Nanobody against a RelE/ParE family toxin from Betaproteobacteria

The target is a type II toxin-antitoxin system toxin of the RelE/ParE family, from Betaproteobacteria; the sequence may be one domain of it. The binder is a nanobody, and both chains are numbered sequentially from their first residue.

Target sequence: MKRSWRVWLAQGAERDFFSILHWTTERFGERQARVYETTLRSALKELANGPGAVGSRARPELGVDVFSLHVARNGRKGKHLVVFRTHEEAKSIEVIRILHDSMDLVRHLDS

Starting nanobody: QVQLVESGGGLVQAGGSLRLSCAASGSDIILLNEGWYRQAPGKQRELVATIRGEPSIKYADSVKGRFTISRDNAKNTVYLQMNSLKPEDTAVYYCRHRLLKYGGAADYWGQGTQVTVSS

The two are predicted to dock like this:
């Protein structure tokens, strides 16, 4: 039986998503923020195909079944990692955070 | 492209139980949260329960301890188990899905299912 994975954003990831877009709007304007929104959403949509998306990396230092996916994919530019946990039996993907790729992930995930 | 189908309503005696179901269909759904609302005749629609994944659940004070929201991710279905029903629980119950959309978030609502609790 083949199914799509259920992708959902934890509260922290929801806040990250909108904070990133507000910051992008302030620095680069609404047009660039819409372009970047598409980039973020494309990465999130790829997770619906399962945790094995090309470019996903295991992050055992962040927790059991935790992975990251960089949003710079398929020619799109970006500087963020989608940090997610898989729930295999439930066939769901919990997006924990969306963090800038220059961040110390352990420090920012716990804070 | 998102469709919500509610079921499980009906007539029940006070003290009884019902389980409501809300099956969601559609592709490319990124969930923010899901919930149940209700509206009695002449009243405003009110929150009953919400869920964001497994760890974040909220209930209206009037239903705490009696109602339980849950989710089956494999079936893409959210449930409301309603126990110890009272006549004041009589209402049309609506499921709501809050989804990530361009430029913000959007709510999608089911058509509603009637729950009637007789004394």
């Amino acid at each position: 039986m083949k199914r799509s994975w259920r992708v959902w954003l934890a509260q922290g990831a929801e806040r990250d998503f909108f904070s990133i877009l507000h910051w992008t709007t302030e620095r680069f304007g609404e047009r660039q923020a819409r372009v970047y929104e598409t980039t973020l959403r494309s990465a999130l949509k790829e997770l619906a195909n399962g945790p094995g998306a090309v470019g996903s990396r295991a992050r055992p230092e962040l927790g059991v079944d935790v992975f990251s996916l960089h949003v710079a994919r398929n020619g799109r530019k970006g500087k963020h990692l989608v940090v997610f946990r898989t729930h295999e039996e439930a066939k769901s993907i919990e997006v924990i955070r969306i963090l800038h790729d220059s961040m110390d992930l352990v420090r920012h995930l716990d804070s | 492209q998102v469709q919500l189908v509610e079921s499980g309503g009906g007539l029940v005696q006070a003290g009884g139980s019902l389980r409501l179901s809300c099956a969601a269909s559609g592709s490319d759904i990124i969930l923010l949260n899901e919930g149940w609302y209700r509206q009695a005749p002449g009243k405003q629609r009110e929150l009953v329960a919400t869920i964001r994944g497994e760890p974040s659940i909220k209930y209206a004070d009037s239903v705490k301890g009696r109602f339980t929201i849950s989710r089956d991710n494999a079936k893409n279905t959210v449930y409301l188990q309603m126990n110890s029903l009272k006549p004041e629980d009589t209402a049309v119950y609506y499921c709501r899905h809050r989804l990530l959309k361009y430029g913000g978030a959007a709510d999608y609502w089911g058509q509603g299912t009637q729950v009637t609790v007789s004394s």

All structures and binding outcomes on this page are computed; none has been measured.

Trial 1 makes the change L100→W in CDR3 of the starting nanobody, which is the first parent. L100 rests against the target's F17 and F18, and its backbone hydrogen-bonds to R41. The variant ranks lower, so the starting nanobody remains the parent. W100 keeps the backbone bond and spreads over L9, F17, L40, R41 and L44, but it no longer contacts F18. More contacts do not mean a better prediction here; the larger ring may simply fit this spot less well than leucine.

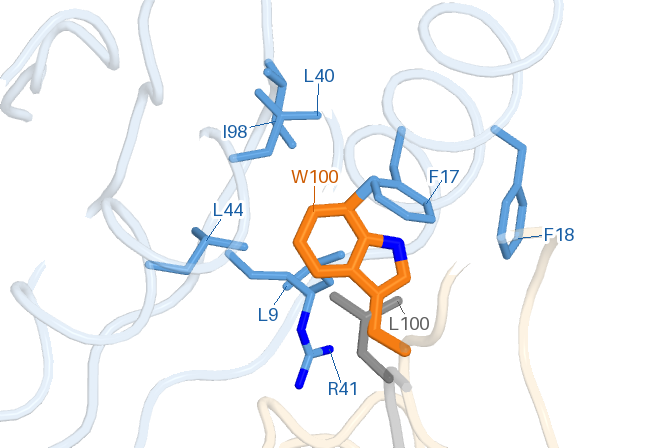
L100→W in close-up, with the old side chain gray, the new one orange and the target's residues, including F17, F18, R41 and L44, blue. The close-ups each come from a single predicted structure, whose polar contacts are dashed; a bond that most other predictions lack is treated as absent in the text.

Trial 2 turns to CDR1 with D28→T. In the parent, D28 lies against the target's K45, an acidic residue beside a basic one. The variant ranks level with the parent, which is kept. T28 makes no lasting contact with the target, while the framework residue N73 now reaches R6. The contact with K45 therefore seems to contribute little in this design.

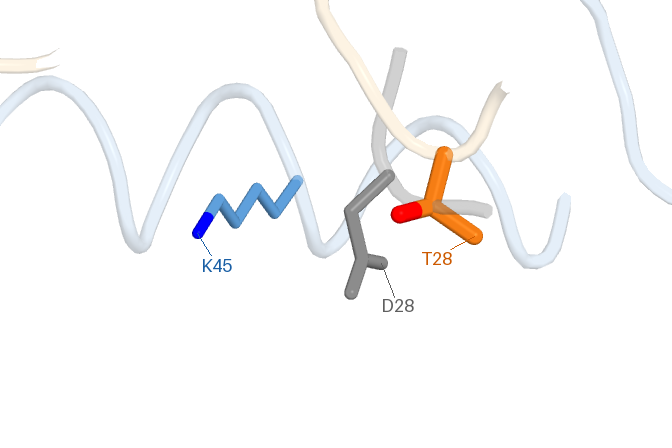
D28→T in close-up, with the target's K45.

Trial 3 tests the same position with D28→Q, again replacing the acidic side chain near K45 with a neutral one, this time longer. The modelled interface neither improves nor deteriorates noticeably, and the parent stays. Q28 finds no stable partner on the target. Elsewhere, I30 picks up V7 and Y102 loses T38. As with threonine, losing the negative charge at position 28 appears to cost little.

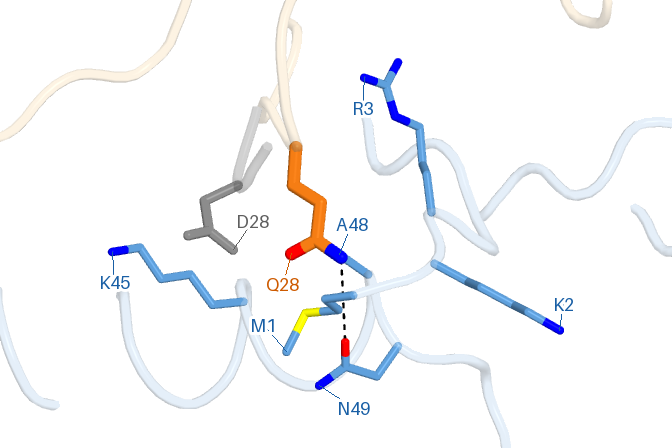
D28→Q in close-up, with K45 and nearby target residues such as K2 and N49.

Trial 4 combines R52→L + K101→W + G104→W. R52, in CDR2, lies against the target's W8, A10 and Q11, hydrogen-bonds to the backbone of L9 and forms a salt bridge with E14. In CDR3, K101 has only slight contact with E37 and R41, and G104 with F18 and E37. The variant ranks far lower, and the starting nanobody is still the parent. The model gives no reliable placement for the variant, so its new contacts cannot be read. Leucine cannot form the salt bridge with E14, which may be part of the problem, but the two added tryptophans cannot be ruled out.

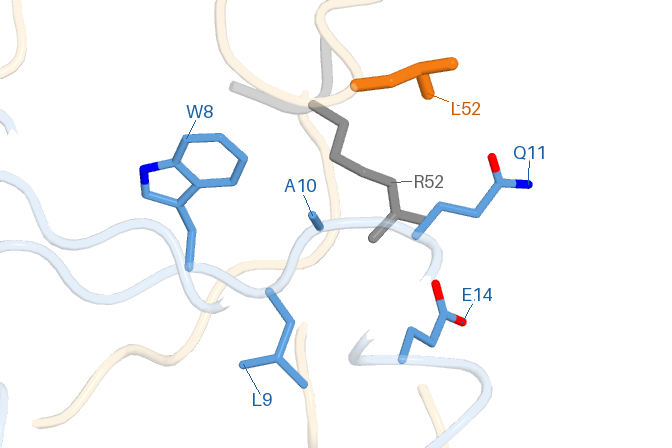
R52→L in close-up, with the target's W8, L9, A10, Q11 and E14.

Trial 5 makes the change Y102→F in CDR3. Y102 contacts the target's E37, T38 and R41, and the change removes only its hydroxyl group. The variant scores about the same as the parent, which is not replaced. F102 keeps E37 and T38 and exchanges R41 for R34. The hydroxyl seems to matter little, since the ring alone holds a similar position.

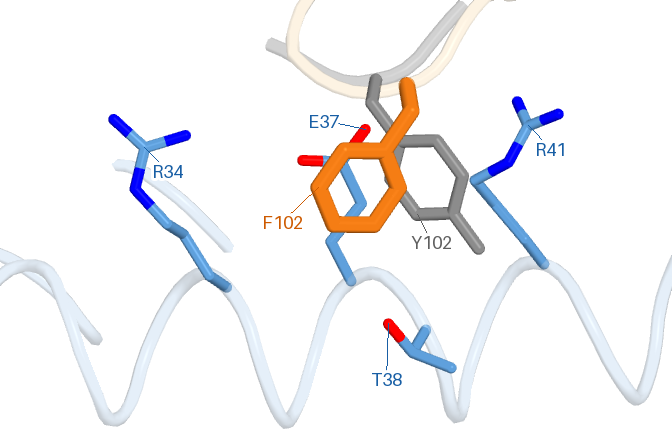
Y102→F in close-up, with the target's R34, E37, T38 and R41.

Trial 6 combines Y102→G + A105→P, both in CDR3. Y102 has the contacts just described, with E37, T38 and R41, while A105 only grazes F18. The variant scores above the parent and becomes the new parent. G102 keeps just a slight contact with E37 and R41, P105 now rests firmly against F18, and the backbone of G104 gains a hydrogen bond to E37. The added contact between proline and F18 may help, but the trial does not separate it from the loss of the tyrosine.

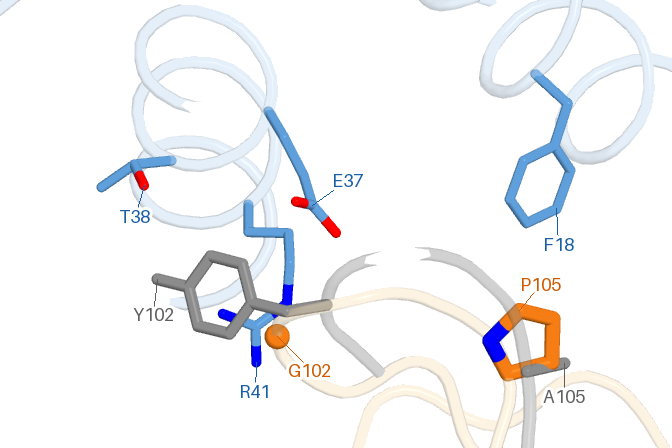
Y102→G and A105→P in close-up, with the target's F18, E37, T38 and R41.

Trial 7 returns to position 100 with L100→Q. In the current parent, L100 contacts the target's F17 and R41. The modelled interface deteriorates severely, and the parent is unchanged. No dependable pose emerges, so the contacts of Q100 are unknown. Glutamine is similar in length to leucine but polar, which probably suits the neighborhood of F17 poorly.

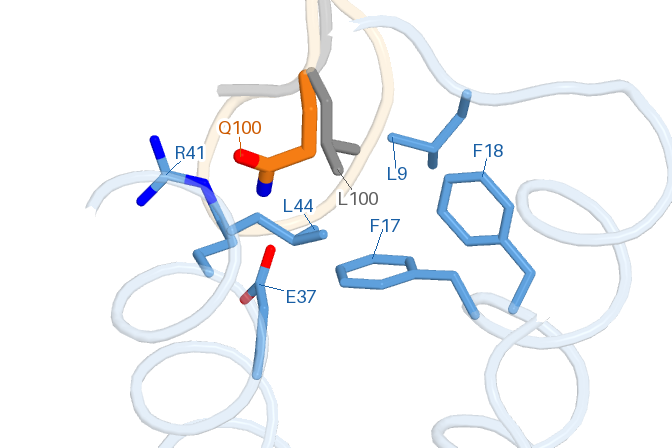
L100→Q in close-up, the variant laid onto the parent's pose, with the target's F17, F18, R41 and L44.

Trial 8 makes the change L32→R in CDR1. L32 sits against the target's L9 and E14, one greasy neighbor and one acidic. The variant ranks far below the parent, which stays in place. Its binding pose is too uncertain to interpret. An arginine might have been expected to pair with E14, but any such gain does not rescue the prediction; a large charged side chain is likely a poor match for L9.

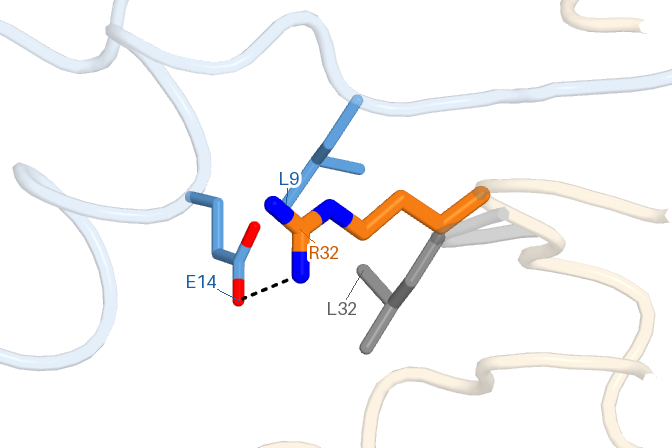
L32→R in close-up, with the target's L9 and E14.

Trial 9 combines G102→D + G103→N in CDR3. G102 has slight contact with the target's E37 and R41, and the backbone of G103 hydrogen-bonds to E37. The variant ranks lower, leaving the parent from trial 6 in place. D102 forms a salt bridge with R41, but N103 has no lasting contact and the bond to E37 is gone. The new charge pair evidently does not make up for whatever is lost, and that lost bond is one plausible cost. The two changes are not tested apart.

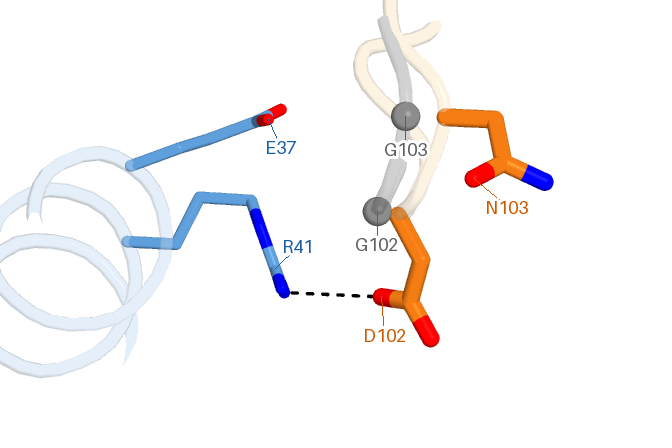
G102→D and G103→N in close-up, with the target's E37 and R41.

Trial 10 combines I30→L + G102→N + G103→L. I30, in CDR1, touches the target's L44 and K45; G102 has its slight contact with E37 and R41; the backbone of G103 bonds to E37. The variant scores far below the parent, which is retained. L30 adds R41 to its contacts, the backbones of N102 and L103 both bond to E37, and L103 covers E30, A33 and R34. Meanwhile L31 loses W8 and its backbone hydrogen bonds with V7 and L9. Losing that pairing may outweigh the new contacts, though no single change can be blamed.

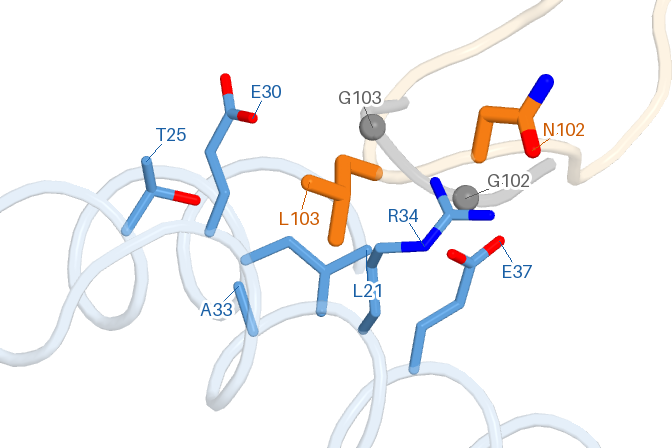
G103→L and G102→N in close-up, the old binder laid onto the new pose, with the target's E30, A33, R34 and E37.

Trial 11 combines L31→I + L32→K in CDR1. L31 pairs backbone to backbone with the target's V7 and L9 and contacts W8, while L32 touches L9 and E14. The variant ranks far lower, and the parent does not change. The model offers no trustworthy arrangement to examine. Because L32→R alone fares just as badly, a basic side chain at position 32 may be enough to explain the drop; the effect of isoleucine at 31 stays unknown.

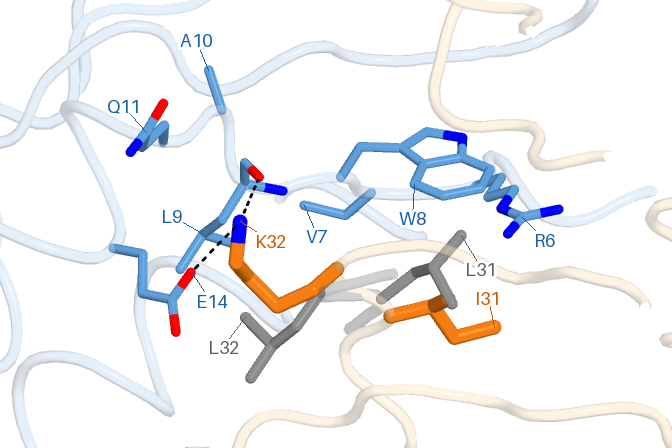
L31→I and L32→K in close-up, with the target's V7, W8, L9 and E14.

Trial 12 makes the change L100→D, placing an acidic side chain where L100 meets the target's F17 and R41. The modelled interface deteriorates badly, and the parent is kept. The whole pose shifts: D100 has only slight contact with R34, L31 loses W8 and its bond with L9, and R52 loses Q11. A charged side chain probably cannot replace leucine against F17, even with arginines nearby.

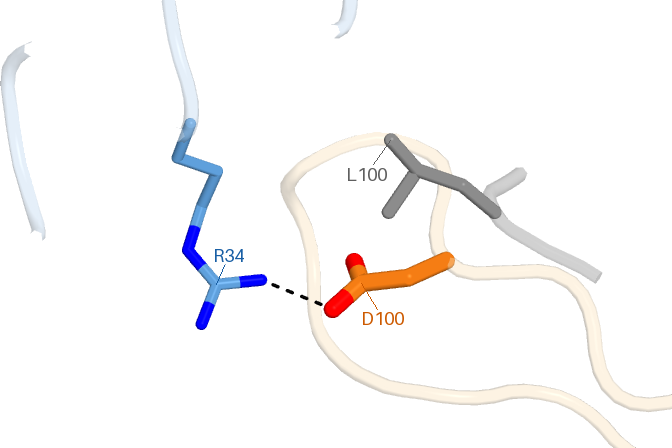
L100→D in close-up, the old binder laid onto the new pose, with the target's R34.

Trial 13 makes the change L31→Y in CDR1. L31 contacts the target's W8 and shares backbone hydrogen bonds with V7 and L9. The variant ranks higher and is the parent from here on. Y31 keeps those backbone bonds and the contact with W8, and adds R6. E34 now forms a salt bridge with R6, and N73 touches it too. The larger aromatic side chain likely helps by covering R6 as well as W8.

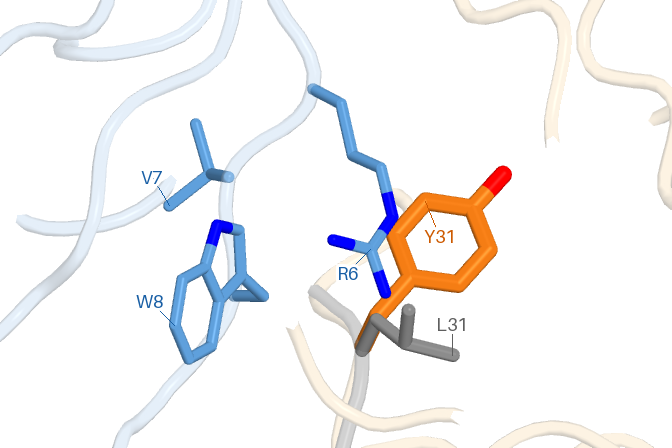
L31→Y in close-up, with the target's R6, V7 and W8.

Trial 14 combines D28→S + Y31→M + R52→K. D28 lies near the target's K45; Y31 contacts R6 and W8 and pairs with V7 and L9; R52 contacts W8, A10 and Q11, bonds to the backbone of L9 and forms a salt bridge with E14. The variant scores far below the parent, which carries on. No pose is clear enough to describe. Since two other neutral residues at position 28 make little difference, suspicion falls on Y31→M and R52→K, which are not separated. Lysine keeps the positive charge of arginine, but that does not save this combination.

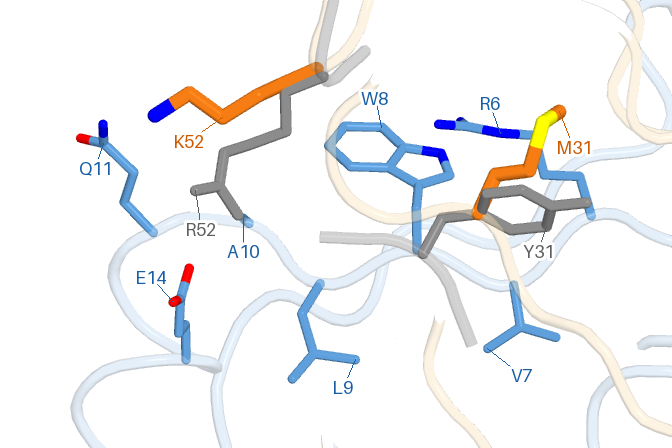
R52→K and Y31→M in close-up, the variant laid onto the parent's pose, with the target's R6, W8, L9 and E14.

Trial 15 combines Y31→L + E34→G + L100→I. Y31 contacts the target's R6 and W8 and bonds with V7 and L9, E34 forms a salt bridge with R6, and L100 rests against F17 and F18. The variant ranks far lower, so the parent holds. Its pose cannot be relied on. Leucine at 31 supports a reasonable design earlier, so the other two changes probably add to the loss; glycine, for one, cannot form the salt bridge with R6.

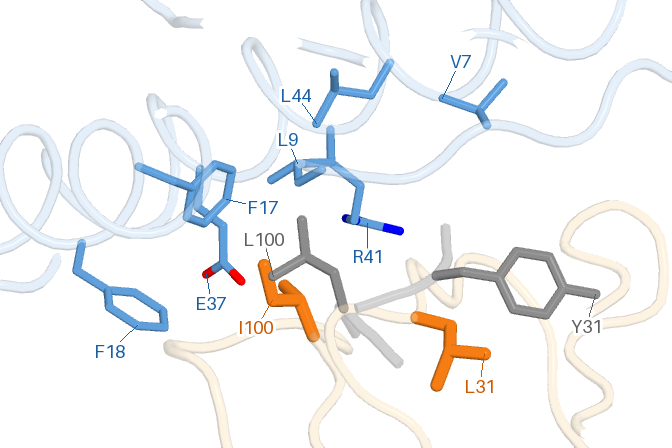
L100→I and Y31→L in close-up, with the target's V7, L9, F17, F18 and R41.

Trial 16 combines I29→L + P55→R + G102→L. I29, in CDR1, has slight contact with the target's V7; P55, in CDR2, has no stable contact; G102 has slight contact with E37 and R41. The modelled interface improves, and this variant becomes the parent. L102 now covers R34, E37 and R41, while L29 and R55 contact the target no more than the residues they replace. E54 reaches A90 and hydrogen-bonds to S92, and the backbone of L100 bonds to R41. L102 offers the clearest direct gain, but the three changes are not tested individually.

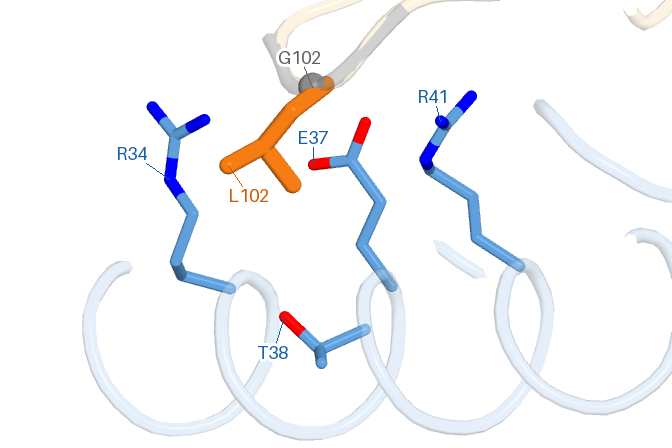
G102→L in close-up, with the target's R34, E37, T38 and R41.

Trial 17 combines R52→G + G103→L. R52 contacts the target's W8, A10 and Q11, bonds to the backbone of L9 and forms a salt bridge with E14, while the backbone of G103 bonds to E37. The variant ranks far below the parent, which remains. G52 keeps only traces of contact with R6 and W8, and L103 only a trace with E37. E54 loses A90 and S92, and L102 loses R41. Removing the arginine side chain, and with it the salt bridge, is a likely cause, though G103→L may contribute.

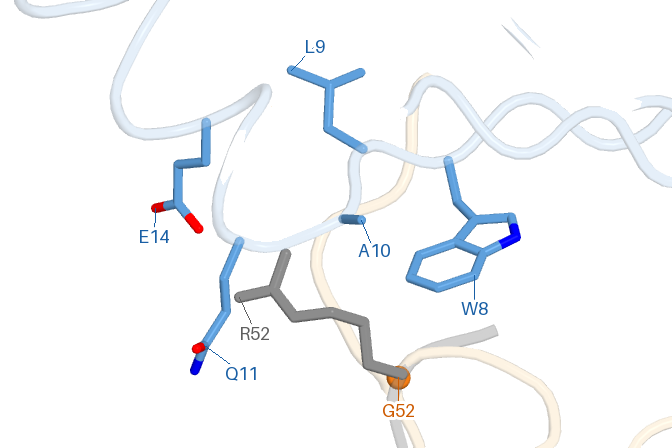
R52→G in close-up, with the target's W8, L9, A10, Q11 and E14.

Trial 18 combines I30→Q + E54→L. I30 contacts the target's L44; E54 forms a salt bridge with R6, touches A90 and hydrogen-bonds to S92. The variant scores far lower, and the parent is unchanged. Q30 still touches L44, but L54 contacts only H87. Leucine cannot replace the charge and hydrogen bonding of E54, which may explain much of the drop, although a polar residue beside L44 could also hurt.

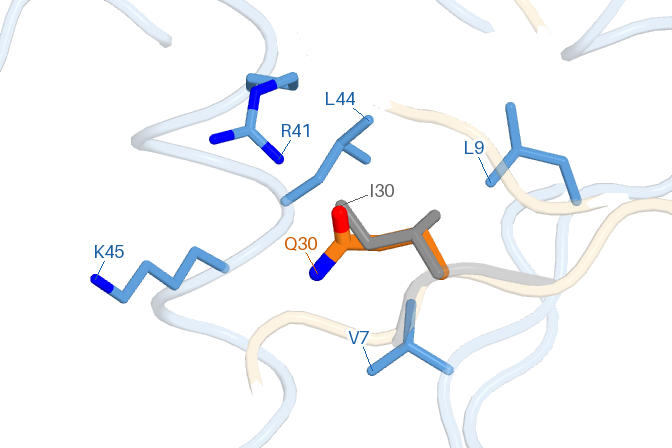
I30→Q in close-up, with the target's V7, L9, R41, L44 and K45.

Trial 19 combines Y31→E + G53→N + L100→F. Y31 contacts the target's R6 and W8 and bonds with V7 and L9; G53 has slight contact with R6 and W8; L100 contacts F17 and F18 and bonds through its backbone to R41. The variant ranks far lower, and the parent from trial 16 stands. The model does not settle on a usable pose. E31 gives up the aromatic ring beside W8, a possible cost, but the trial cannot divide the loss among the three changes.

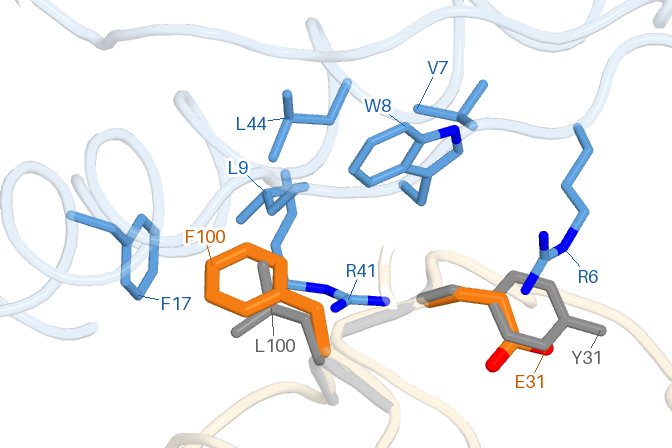
L100→F and Y31→E in close-up, with the target's R6, W8, L9, F17 and R41.

The best design overall is the variant from trial 16. It differs from the starting nanobody by I29→L, L31→Y, P55→R, Y102→L and A105→P, and it ranks far higher in the predictions.

Final nanobody: QVQLVESGGGLVQAGGSLRLSCAASGSDLIYLNEGWYRQAPGKQRELVATIRGERSIKYADSVKGRFTISRDNAKNTVYLQMNSLKPEDTAVYYCRHRLLKLGGPADYWGQGTQVTVSS

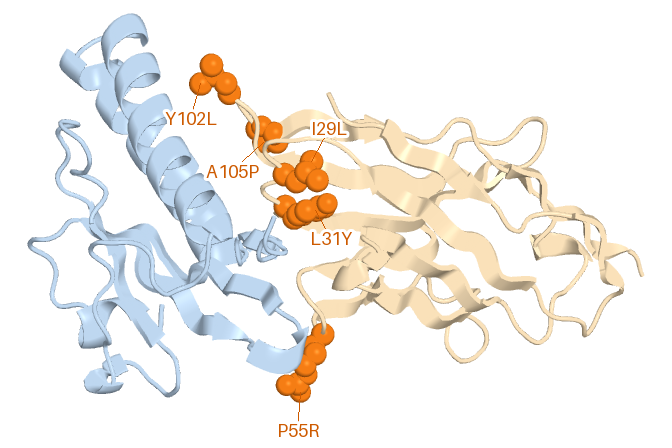
The whole final complex, with the target pale blue, the binder pale orange and the side chains that differ from the start shown as orange spheres.

The predictions favor a binder that sets greasy side chains against the target's hydrophobic patches and places charge only where it has a partner. At position 100, leucine beside F17 and F18 outranks every alternative tried. Tryptophan is worse, glutamine and aspartate much worse, and isoleucine and phenylalanine appear only in failing combinations. Position 32 also favors leucine, against L9 and E14; arginine there fares very badly, and lysine does so alongside another change.

At position 31, tyrosine is the best choice seen, covering R6 and W8 while its backbone pairs with V7 and L9. R52 is worth keeping for its links to L9 and E14: leucine, lysine and glycine all accompany large losses, though never as lone changes. E34 and E54 suit the positive charge of R6, with the same caution, since each is replaced only in combination.

Position 102 is more forgiving. Tyrosine and phenylalanine score alike, and both glycine and then leucine arrive in improved combinations, whereas aspartate and asparagine appear in worse ones. Proline at 105 belongs to an improved pair and rests on F18. G103 is best left alone, as its replacements occur only in weaker variants. Position 28 tolerates threonine or glutamine with little change, so it is a poor place to look for large gains.

The things to avoid are polar or charged side chains facing F17 or L9, the loss of the backbone pairing with V7 and L9, and the assumption that more contacts, or one new salt bridge, must improve the predicted binding.